# Substitutions in a nanobody against a Flavobacteriales four helix bundle protein

Target, a four helix bundle protein from Flavobacteriales (possibly one domain of it): MVLSKKGCNLLLMPLYIENVRRAIHSMLNDVVEQSFAHVLAYPVDDESAHRLIKKANKSLKRIVLQAKQDNLIQDENLKQAALRNCVKQAQRTSLELLSELQVLRRNQLTLKQ

Starting nanobody, numbered sequentially rather than by an antibody scheme: QVQLVESGGGLVQAGGSLRLSCVVSGSISSLSPMGWYRQAPGKQRELVAAITSDGSTYYVDSVKGRFTISKDNAKKTVYLQMNSLKPEDTADYFCNLFGDENTPDRVWGQGTQVTVSS

A model of the two together, with the target as the first chain:
């Protein structure tokens, strides 16, 4: 069971490709949004935040493509398992990248003090 | 393979307006975020405004309420509407398309100069 608030309800019901794409986009775009917010506040971290944005964008494109391919699976049980795995992968990646961004944020708050 | 061409810069009086355009050619993902950066002489290039693939927008505090980033996906174009311009907005303005881990580093345009006279 995926522990993300946004991912939990999706994993408990039949998944449609449109909802899966939207969930993946939401989770990984959150990394992009928070990274931009960080750069606007701390321009010195532009290159570090850029790396996080690149990773999020790459993962988003890869996982959405995988979900589109998995949606073509004819066996409904296999399709549902594969689509759930895409959502779990997006959630794990998002949490890892947000953890990296939190390190940048904490470092800037420490320097400010 | 991907190219960005900025236009719309120029000389303008303080209080005036300019609209910058950035046309993207080549293959791009609609999921890629884009941004406008500026660089004044002797300073680092700084992010001014960004727009995500879903259309959310972000601005540095010094331009909030004066600048608006927008995009037209059909034309592969990103815009920066700059109103109430100040001399401190004088800089080279660059658009940027964020790449991914398997592509070259960021894709930058050649820049367009904005000069705001007092």
């Amino acid at each position: 069971m995926v522990l993300s608030k946004k991912g939990c309800n999706l994993l408990l019901m039949p998944l449609y490709i449109e909802n899966v794409r939207r969930a993946i986009h939401s989770m990984l775009n959150d990394v992009v949004e928070q990274s931009f917010a960080h750069v606007l506040a701390y321009p010195v971290d532009d290159e570090s935040a850029h790396r996080l944005i690149k990773k999020a964008n790459k993962s988003l494109k890869r996982i959405v493509l995988q979900a589109k391919q998995d949606n073509l699976i004819q066996d409904e049980n296999l399709k549902q398992a594969a689509l759930r795995n895409c959502v779990k992968q997006a959630q794990r990646t998002s949490l890892e990248l947000l953890s990296e961004l939190q390190v940048l944020r904490r470092n800037q708050l420490t320097l400010k003090q | 393979q991907v190219q960005l061409v900025e236009s719309g810069g120029g000389l303008v009086q303080a209080g005036g307006s300019l609209r910058l355009s950035c046309v993207v050619s080549g293959s791009i993902s609609s999921l890629s975020p884009m941004g406008w950066y500026r660089q004044a002489p002797g300073k680092q290039r700084e992010l001014v405004a960004a727009i995500t693939s879903d259309g959310s927008t972000y601005y540095v505090d010094s331009v909030k309420g004066r600048f608006t980033i927008s995009k037209d996906n059909a034309k592969k174009t990103v815009y920066l509407q700059m109103n109430s311009l100040k001399p401190e907005d004088t800089a080279d303005y660059f658009c940027n398309l964020f790449g991914d881990e398997n592509t070259p580093d960021r894709v930058w345009g050649q820049g367009t100069q904005v000069t705001v006279s007092s």

Every structure and effect described here was computed by a prediction model, and none was measured.

## 1. E101D

With E101D, predicted affinity for the target improved. The starting nanobody could not be placed reliably, whereas this variant docked with D101, in CDR3, forming a salt bridge to target K58. Both side chains are acidic, so the shorter reach may have suited the site. This became the template for further substitutions.

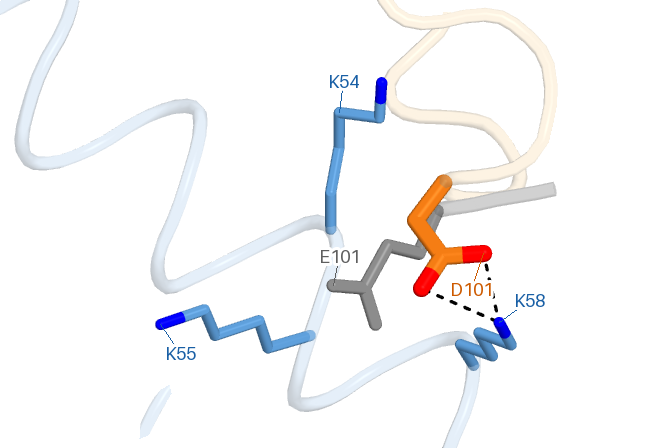
E101D, with the old side chain gray, the new one orange, and target K54, K55 and K58 blue. The close-ups each come from a single predicted structure, whose polar contacts are dashed; some don't hold up in repeat predictions, and the text doesn't count them.

## 2. S56D and R106Q

According to the model, S56D with R106Q likely diminished binding greatly. In the template, CDR2 residue S56 only grazed target E33, while R106 formed salt bridges with target D46 and E47 and hydrogen-bonded to target H50. The variant had no dependable pose and was dropped. Losing those bridges and putting an acid beside target E33 could both have hurt.

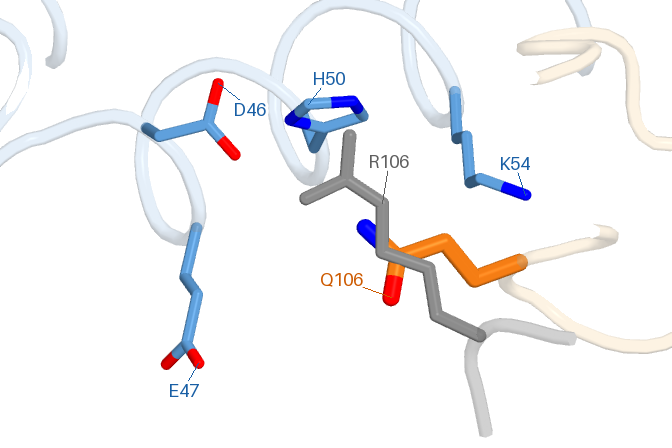
R106Q beside target D46, E47, H50 and K54.

## 3. F98Y

Once F98Y was in the sequence, predicted affinity was higher. Either ring at this CDR3 position lay against target F36, H50 and I53. Its backbone hydrogen bond to target N57 disappeared, as did the salt bridge from binder D100 to target K61, so the contacts did not explain the gain. F98Y was carried forward.

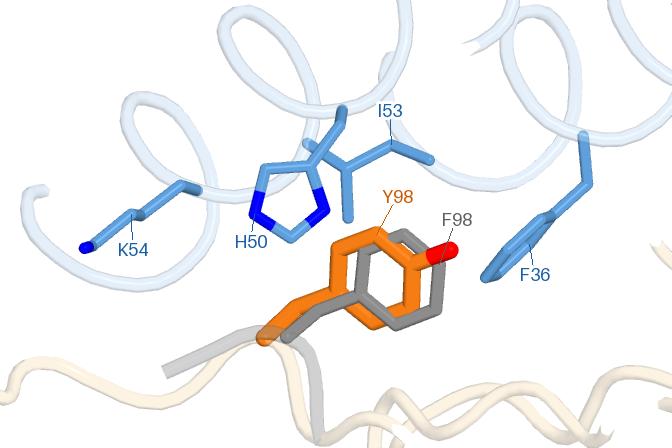
F98Y with target F36, H50, I53 and K54.

## 4. Y98W, D100H, D101E and P104E

The variant with Y98W, D100H, D101E and P104E lost much of its predicted affinity. W98 additionally reached target V39 and E101 paired with target K61, but H100 gave up target K58, and position 104 stayed peripheral. Binder L31 gained contacts while P33 left target I53 and L47 left target F36 and V39, suggesting an unfavorable shift of the whole nanobody. The template stood.

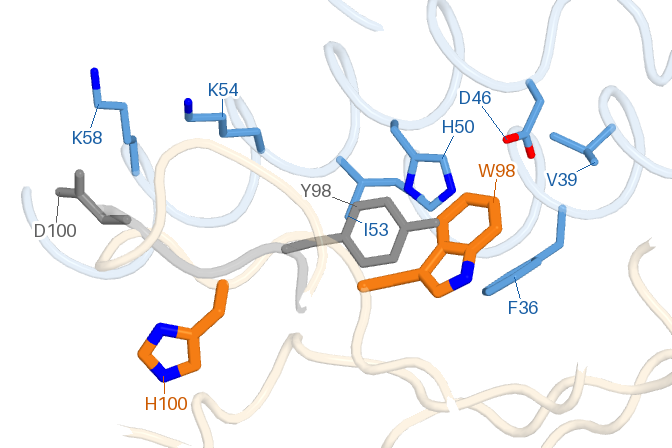
Y98W and D100H among target F36, V39, H50, I53 and K58.

## 5. P33Q, Y58S, G99E and N102D

With P33Q, Y58S, G99E and N102D, computed affinity improved. In CDR1, Q33 kept proline's packing and added hydrogen bonds to target N29 and N57. D102 turned a glancing contact with target K58 into a salt bridge. S58 sat more loosely against target E33 than tyrosine had, and position 99 remained marginal. The new polar contacts plausibly helped, though no substitution was isolated. All four entered the template.

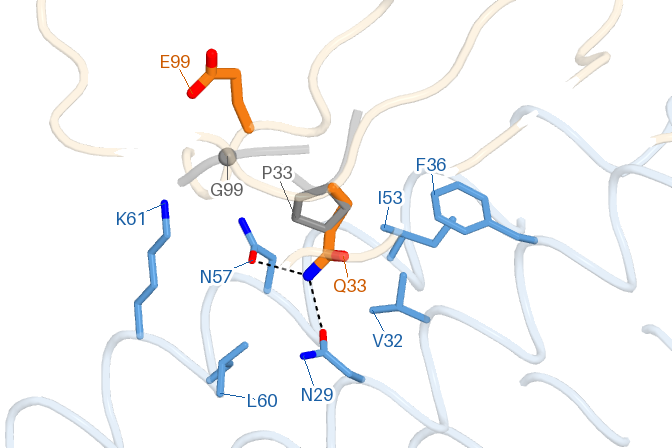
P33Q and G99E with target N29, V32, F36, I53, N57 and K61.

## 6. A50E, D54N, Y59F and D102Y

The model indicated that A50E, D54N, Y59F and D102Y together likely weakened binding severely. In the template, A50 rested on target F36, D54 hydrogen-bonded to target N29, Y59 skimmed target L40 and D102 paired with target K58. The variant could not be docked convincingly and was discarded. A charge against the target's aromatic ring and the missing salt bridge were both plausible causes.

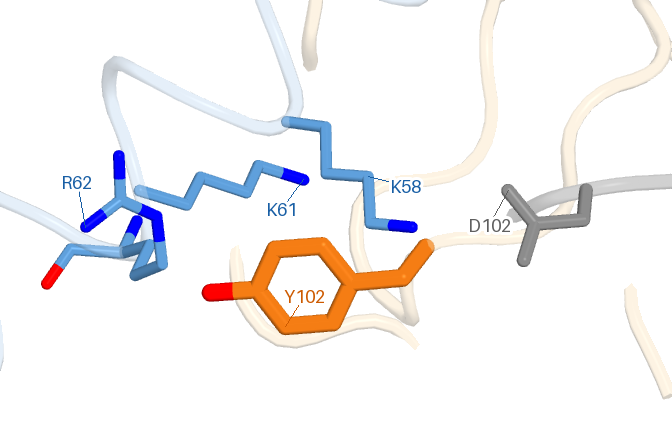
D102Y, overlaid on the template's pose, near target K58, K61 and R62.

## 7. Y59W

With Y59W in place, expected affinity was about unchanged. Tyrosine and tryptophan each only brushed target L40, so the larger ring apparently found little to grip at this edge of the interface. The template retained Y59.

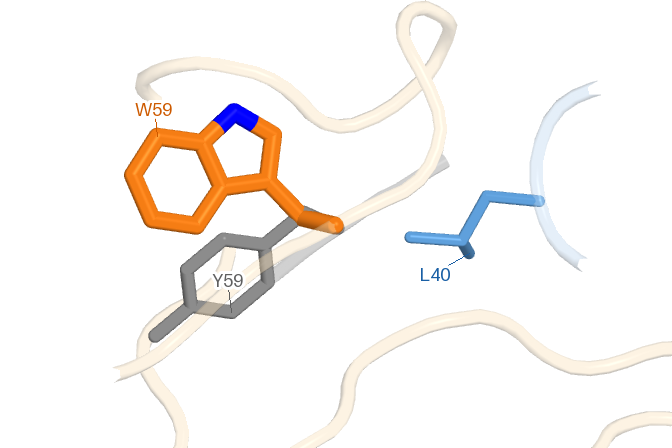
Y59W next to target L40.

## 8. Q33K, T52F, S53T and D100Y

The variant carrying Q33K, T52F, S53T and D100Y suffered a large loss of predicted affinity. Binder Q33 and S53 had hydrogen-bonded to target N29, T52 had nestled against target V32, E33 and F36, and D100 had paired with target K61. With so much disturbed and no reliable pose, the cause could not be narrowed down. None was kept.

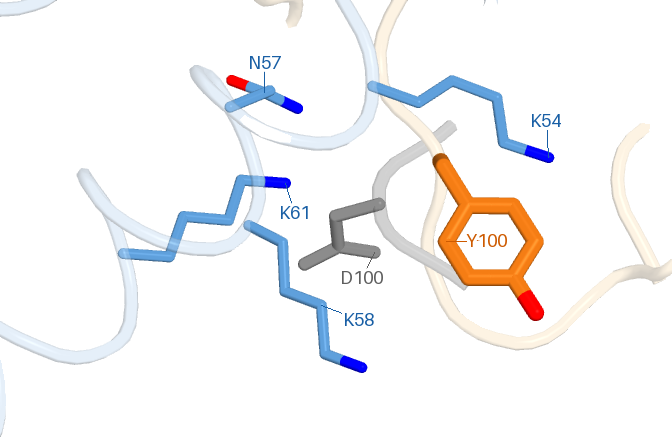
D100Y, superimposed on the template's pose, with target K54, N57, K58 and K61.

## 9. Y98R and E99Q

After Y98R and E99Q, modelled affinity worsened sharply. Y98 had covered target F36, H50 and I53, whereas E99 hardly reached target K54 and N57. Putting a charge on a largely nonpolar patch seemed the likelier problem, but the variant's pose was too uncertain to check this. The template was unchanged.

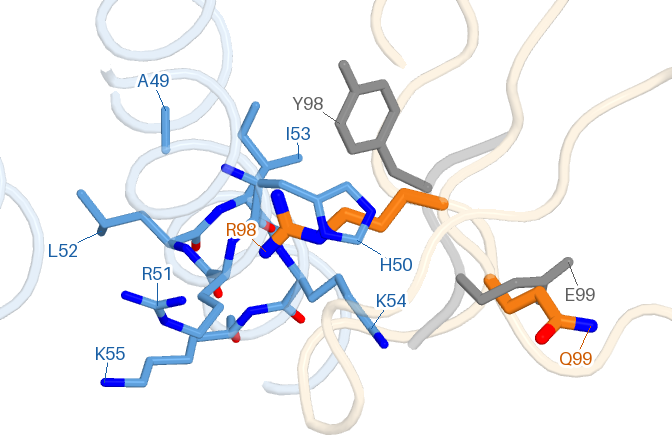
Y98R and E99Q, laid onto the template's pose, along target residues A49 to K55.

## 10. R106Q

Going by the model, R106Q alone likely diminished binding. Glutamine preserved the hydrogen bond and packing with target H50 but lost the salt bridge to target D46, and binder D101 lost a backbone hydrogen bond to target K54. This suggested that arginine's charge mattered, and R106 stayed.

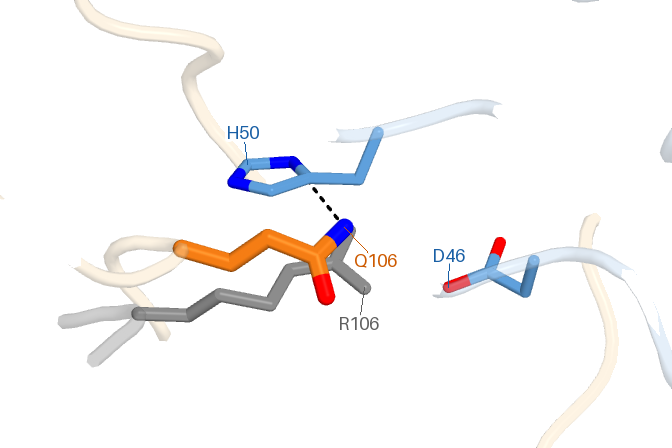
R106Q with target D46 and H50.

## 11. A50K

Once A50K was introduced, predicted affinity was far lower. The alanine's methyl group in CDR2 had sat directly against target F36, probably leaving no room for a long, charged side chain. No trustworthy pose emerged, and A50 was retained.

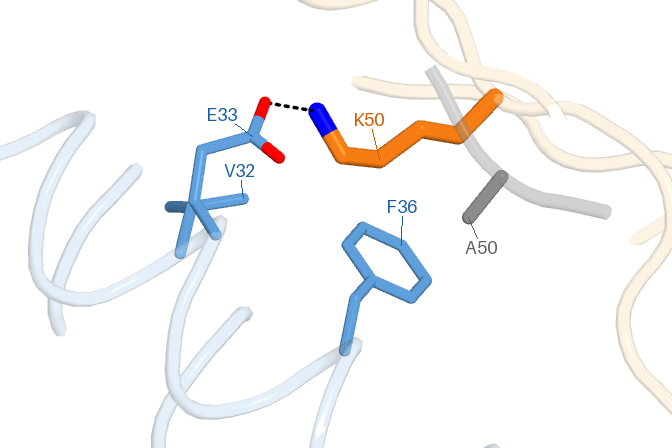
A50K near target V32, E33 and F36.

## 12. T52L

The T52L variant lost a great deal of computed affinity. T52 had fitted against target V32, E33 and F36, and with leucine the model could not settle on a binding mode. Extra hydrophobicity apparently did not make up for the size, shape or hydroxyl of threonine, which stayed.

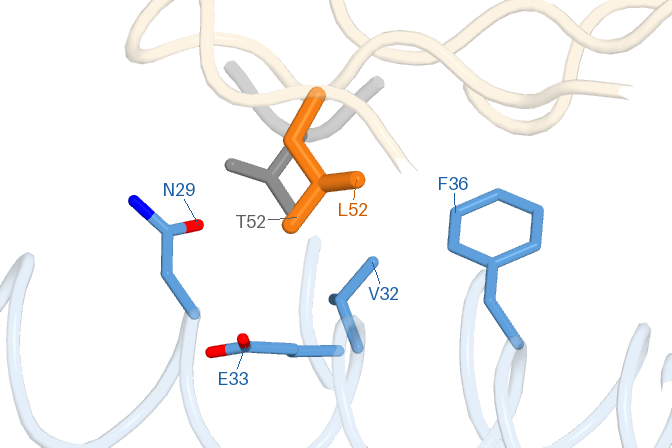
T52L with target N29, V32, E33 and F36.

## 13. R106L

With R106L, predicted affinity worsened. Leucine still leaned on target H50 but could neither hydrogen-bond to it nor pair with target D46. Binder Y37 and Y98 picked up hydrogen bonds to that histidine, seemingly too little compensation, and Y37 lost its packing against target D46. The template kept arginine.

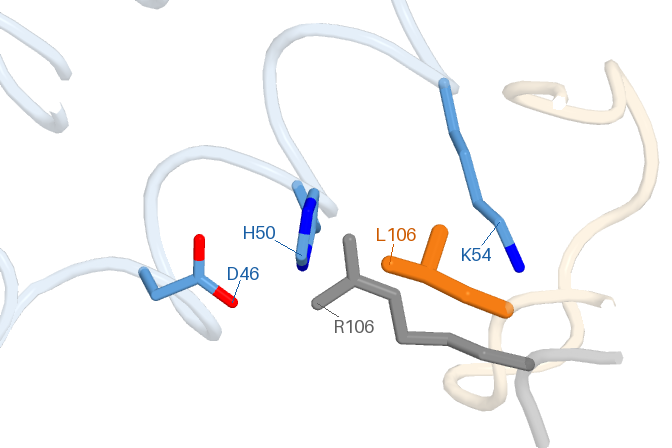
R106L beside target D46, H50 and K54.

## 14. A50V and Y98D

By the model's account, A50V with Y98D likely cut binding drastically. Both original residues had contacted target F36, and Y98 had also met target H50 and I53. Valine may have crowded a tight spot, while aspartate replaced a broad ring with a small charge. The variant lacked a credible pose and was set aside.

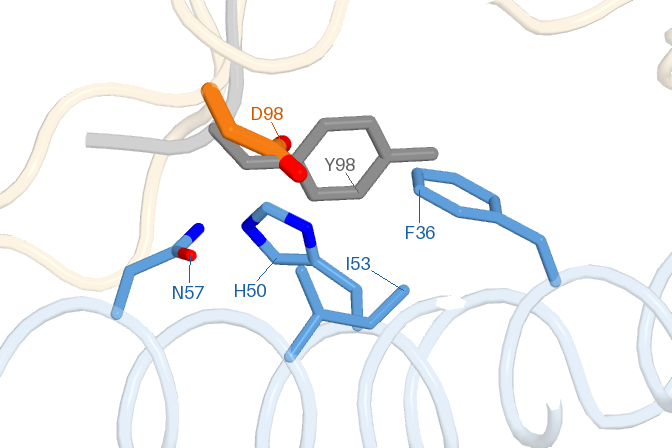
Y98D with target F36, H50, I53 and N57.

## 15. A50I, S53F, D54N and R106K

Once A50I, S53F, D54N and R106K were in, expected affinity was much lower. The substitutions added bulk beside target F36, altered the hydrogen-bonding partners of target N29 at binder positions 53 and 54, and shortened the cation facing target D46. The pose became uncertain, and their effects could not be separated. None was adopted.

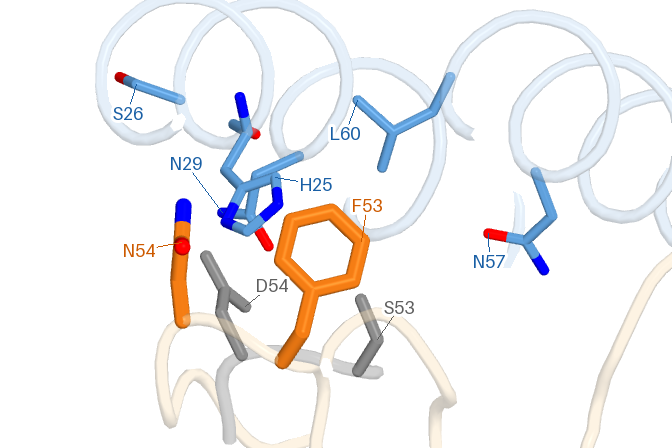
S53F and D54N near target H25, S26, N29, N57 and L60.

## 16. R106E

The R106E variant lost predicted affinity heavily. Glutamate maintained the contacts with target H50, but the bridge to target D46 was gone, as was one between binder D101 and target K54. The drop exceeded that for neutral glutamine or leucine alone, consistent with repulsion from target D46 and E47. R106 remained.

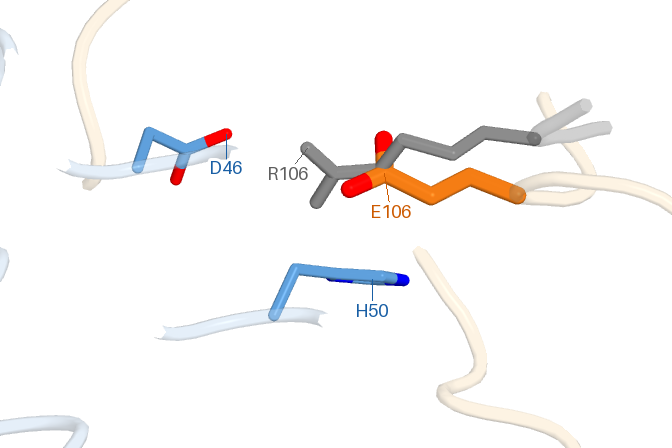
R106E with target D46 and H50.

## 17. S32N and D100G

With S32N and D100G, modelled affinity improved. Locally the contacts thinned: N32 lost serine's hydrogen bond to target N57, G100 lost the salt bridge to target K61, and binder Q33 lost its hydrogen bonds and its packing against target F36. However, binder N96 and the backbone of L97 gained hydrogen bonds to target H50. Glycine's flexibility may have let CDR3 settle differently, though neither substitution was tested alone. Both joined the template.

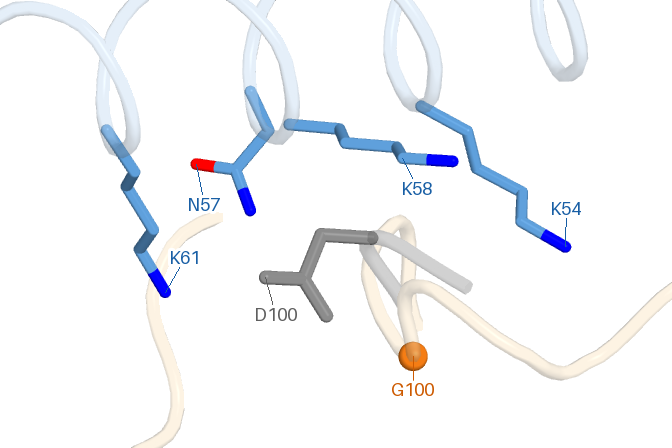
D100G with target K54, N57, K58 and K61.

## 18. Y98P

The model suggested that Y98P likely reduced binding steeply. Proline still met target H50 and I53 but no longer reached target F36. Binder L97 lost its backbone hydrogen bond to target H50, and R106 its bridge to target E47. The missing aromatic ring and a constrained backbone could both have contributed. Y98 was kept.

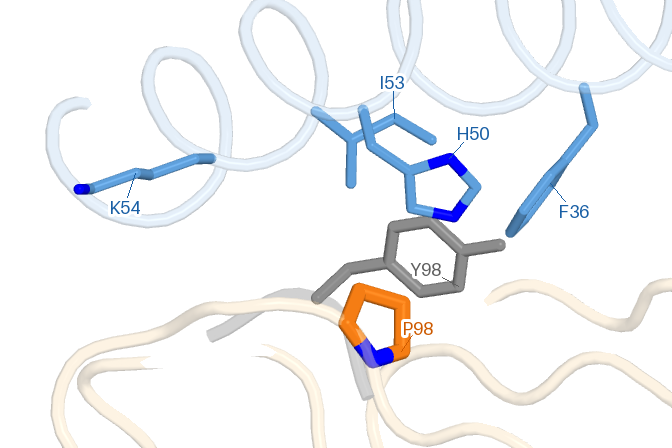
Y98P beside target F36, H50, I53 and K54.

## 19. D54Y and L97N

With D54Y and L97N in the sequence, predicted affinity was far lower. Y54 stayed against target N29 and added a hydrogen bond to target H25. N97, however, made no stable target contact, and the hydrogen bonds from binder positions 96 and 97 to target H50 vanished. Disruption of CDR3 was a reasonable but unproven explanation, and the variant was dropped.

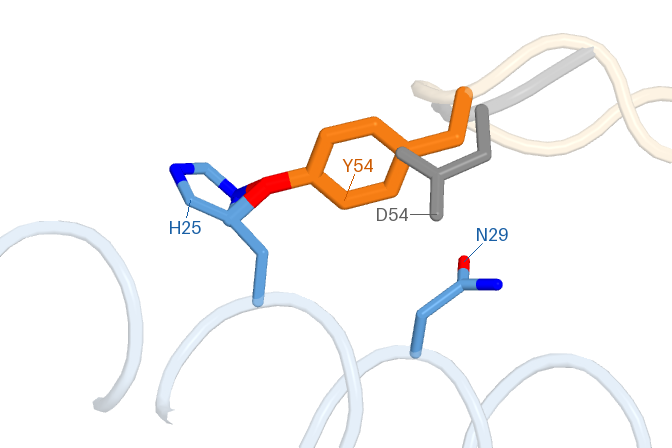
D54Y with target H25 and N29.

## The final design and what this target favored

Variant 17 was the best overall, with far better predicted binding than the start. It carried S32N, P33Q, Y58S, F98Y, G99E, D100G, E101D and N102D.

Final sequence: QVQLVESGGGLVQAGGSLRLSCVVSGSISSLNQMGWYRQAPGKQRELVAAITSDGSTSYVDSVKGRFTISKDNAKKTVYLQMNSLKPEDTADYFCNLYEGDDTPDRVWGQGTQVTVSS

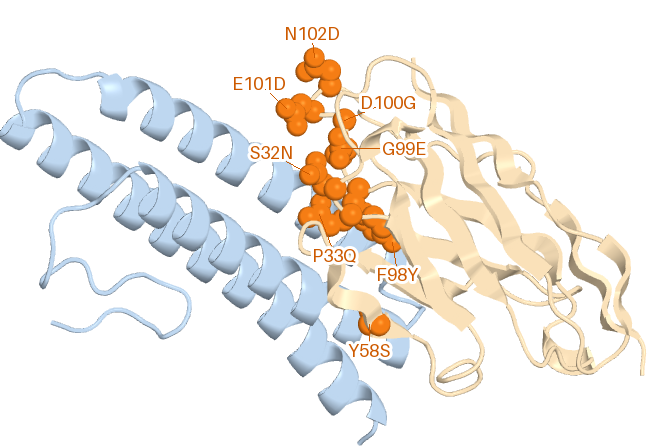
The whole final complex, with the target pale blue, the binder pale orange and side chains that differ from the start as orange spheres.

The predictions favored an aromatic residue at binder position 98, against target F36, H50 and I53. Tyrosine beat phenylalanine and proline directly, while tryptophan, arginine and aspartate appeared only in combinations that fared badly. Around target F36, the preference was for small side chains, binder A50 and T52. Every variant that enlarged either did far worse, although only A50K and T52L were tested alone.

Around that core, the model favored complementary charges. Arginine at binder position 106 suited target D46 and E47, with neutral replacements worse and an acid worse still. Acidic binder residues at 99, 101 and 102 were carried forward near the target's lysine-rich stretch of K54, K58 and K61. Not every salt bridge was needed, since the one from binder D100 disappeared in a variant that improved.

Finally, the predictions favored preserving the CDR3 arrangement in which N96, the L97 backbone and R106 hydrogen-bonded to target H50. They argued against proline at binder position 98, bulk at 50 or 52 and loss of the positive charge at 106, and offered no reward for a larger ring at peripheral position 59.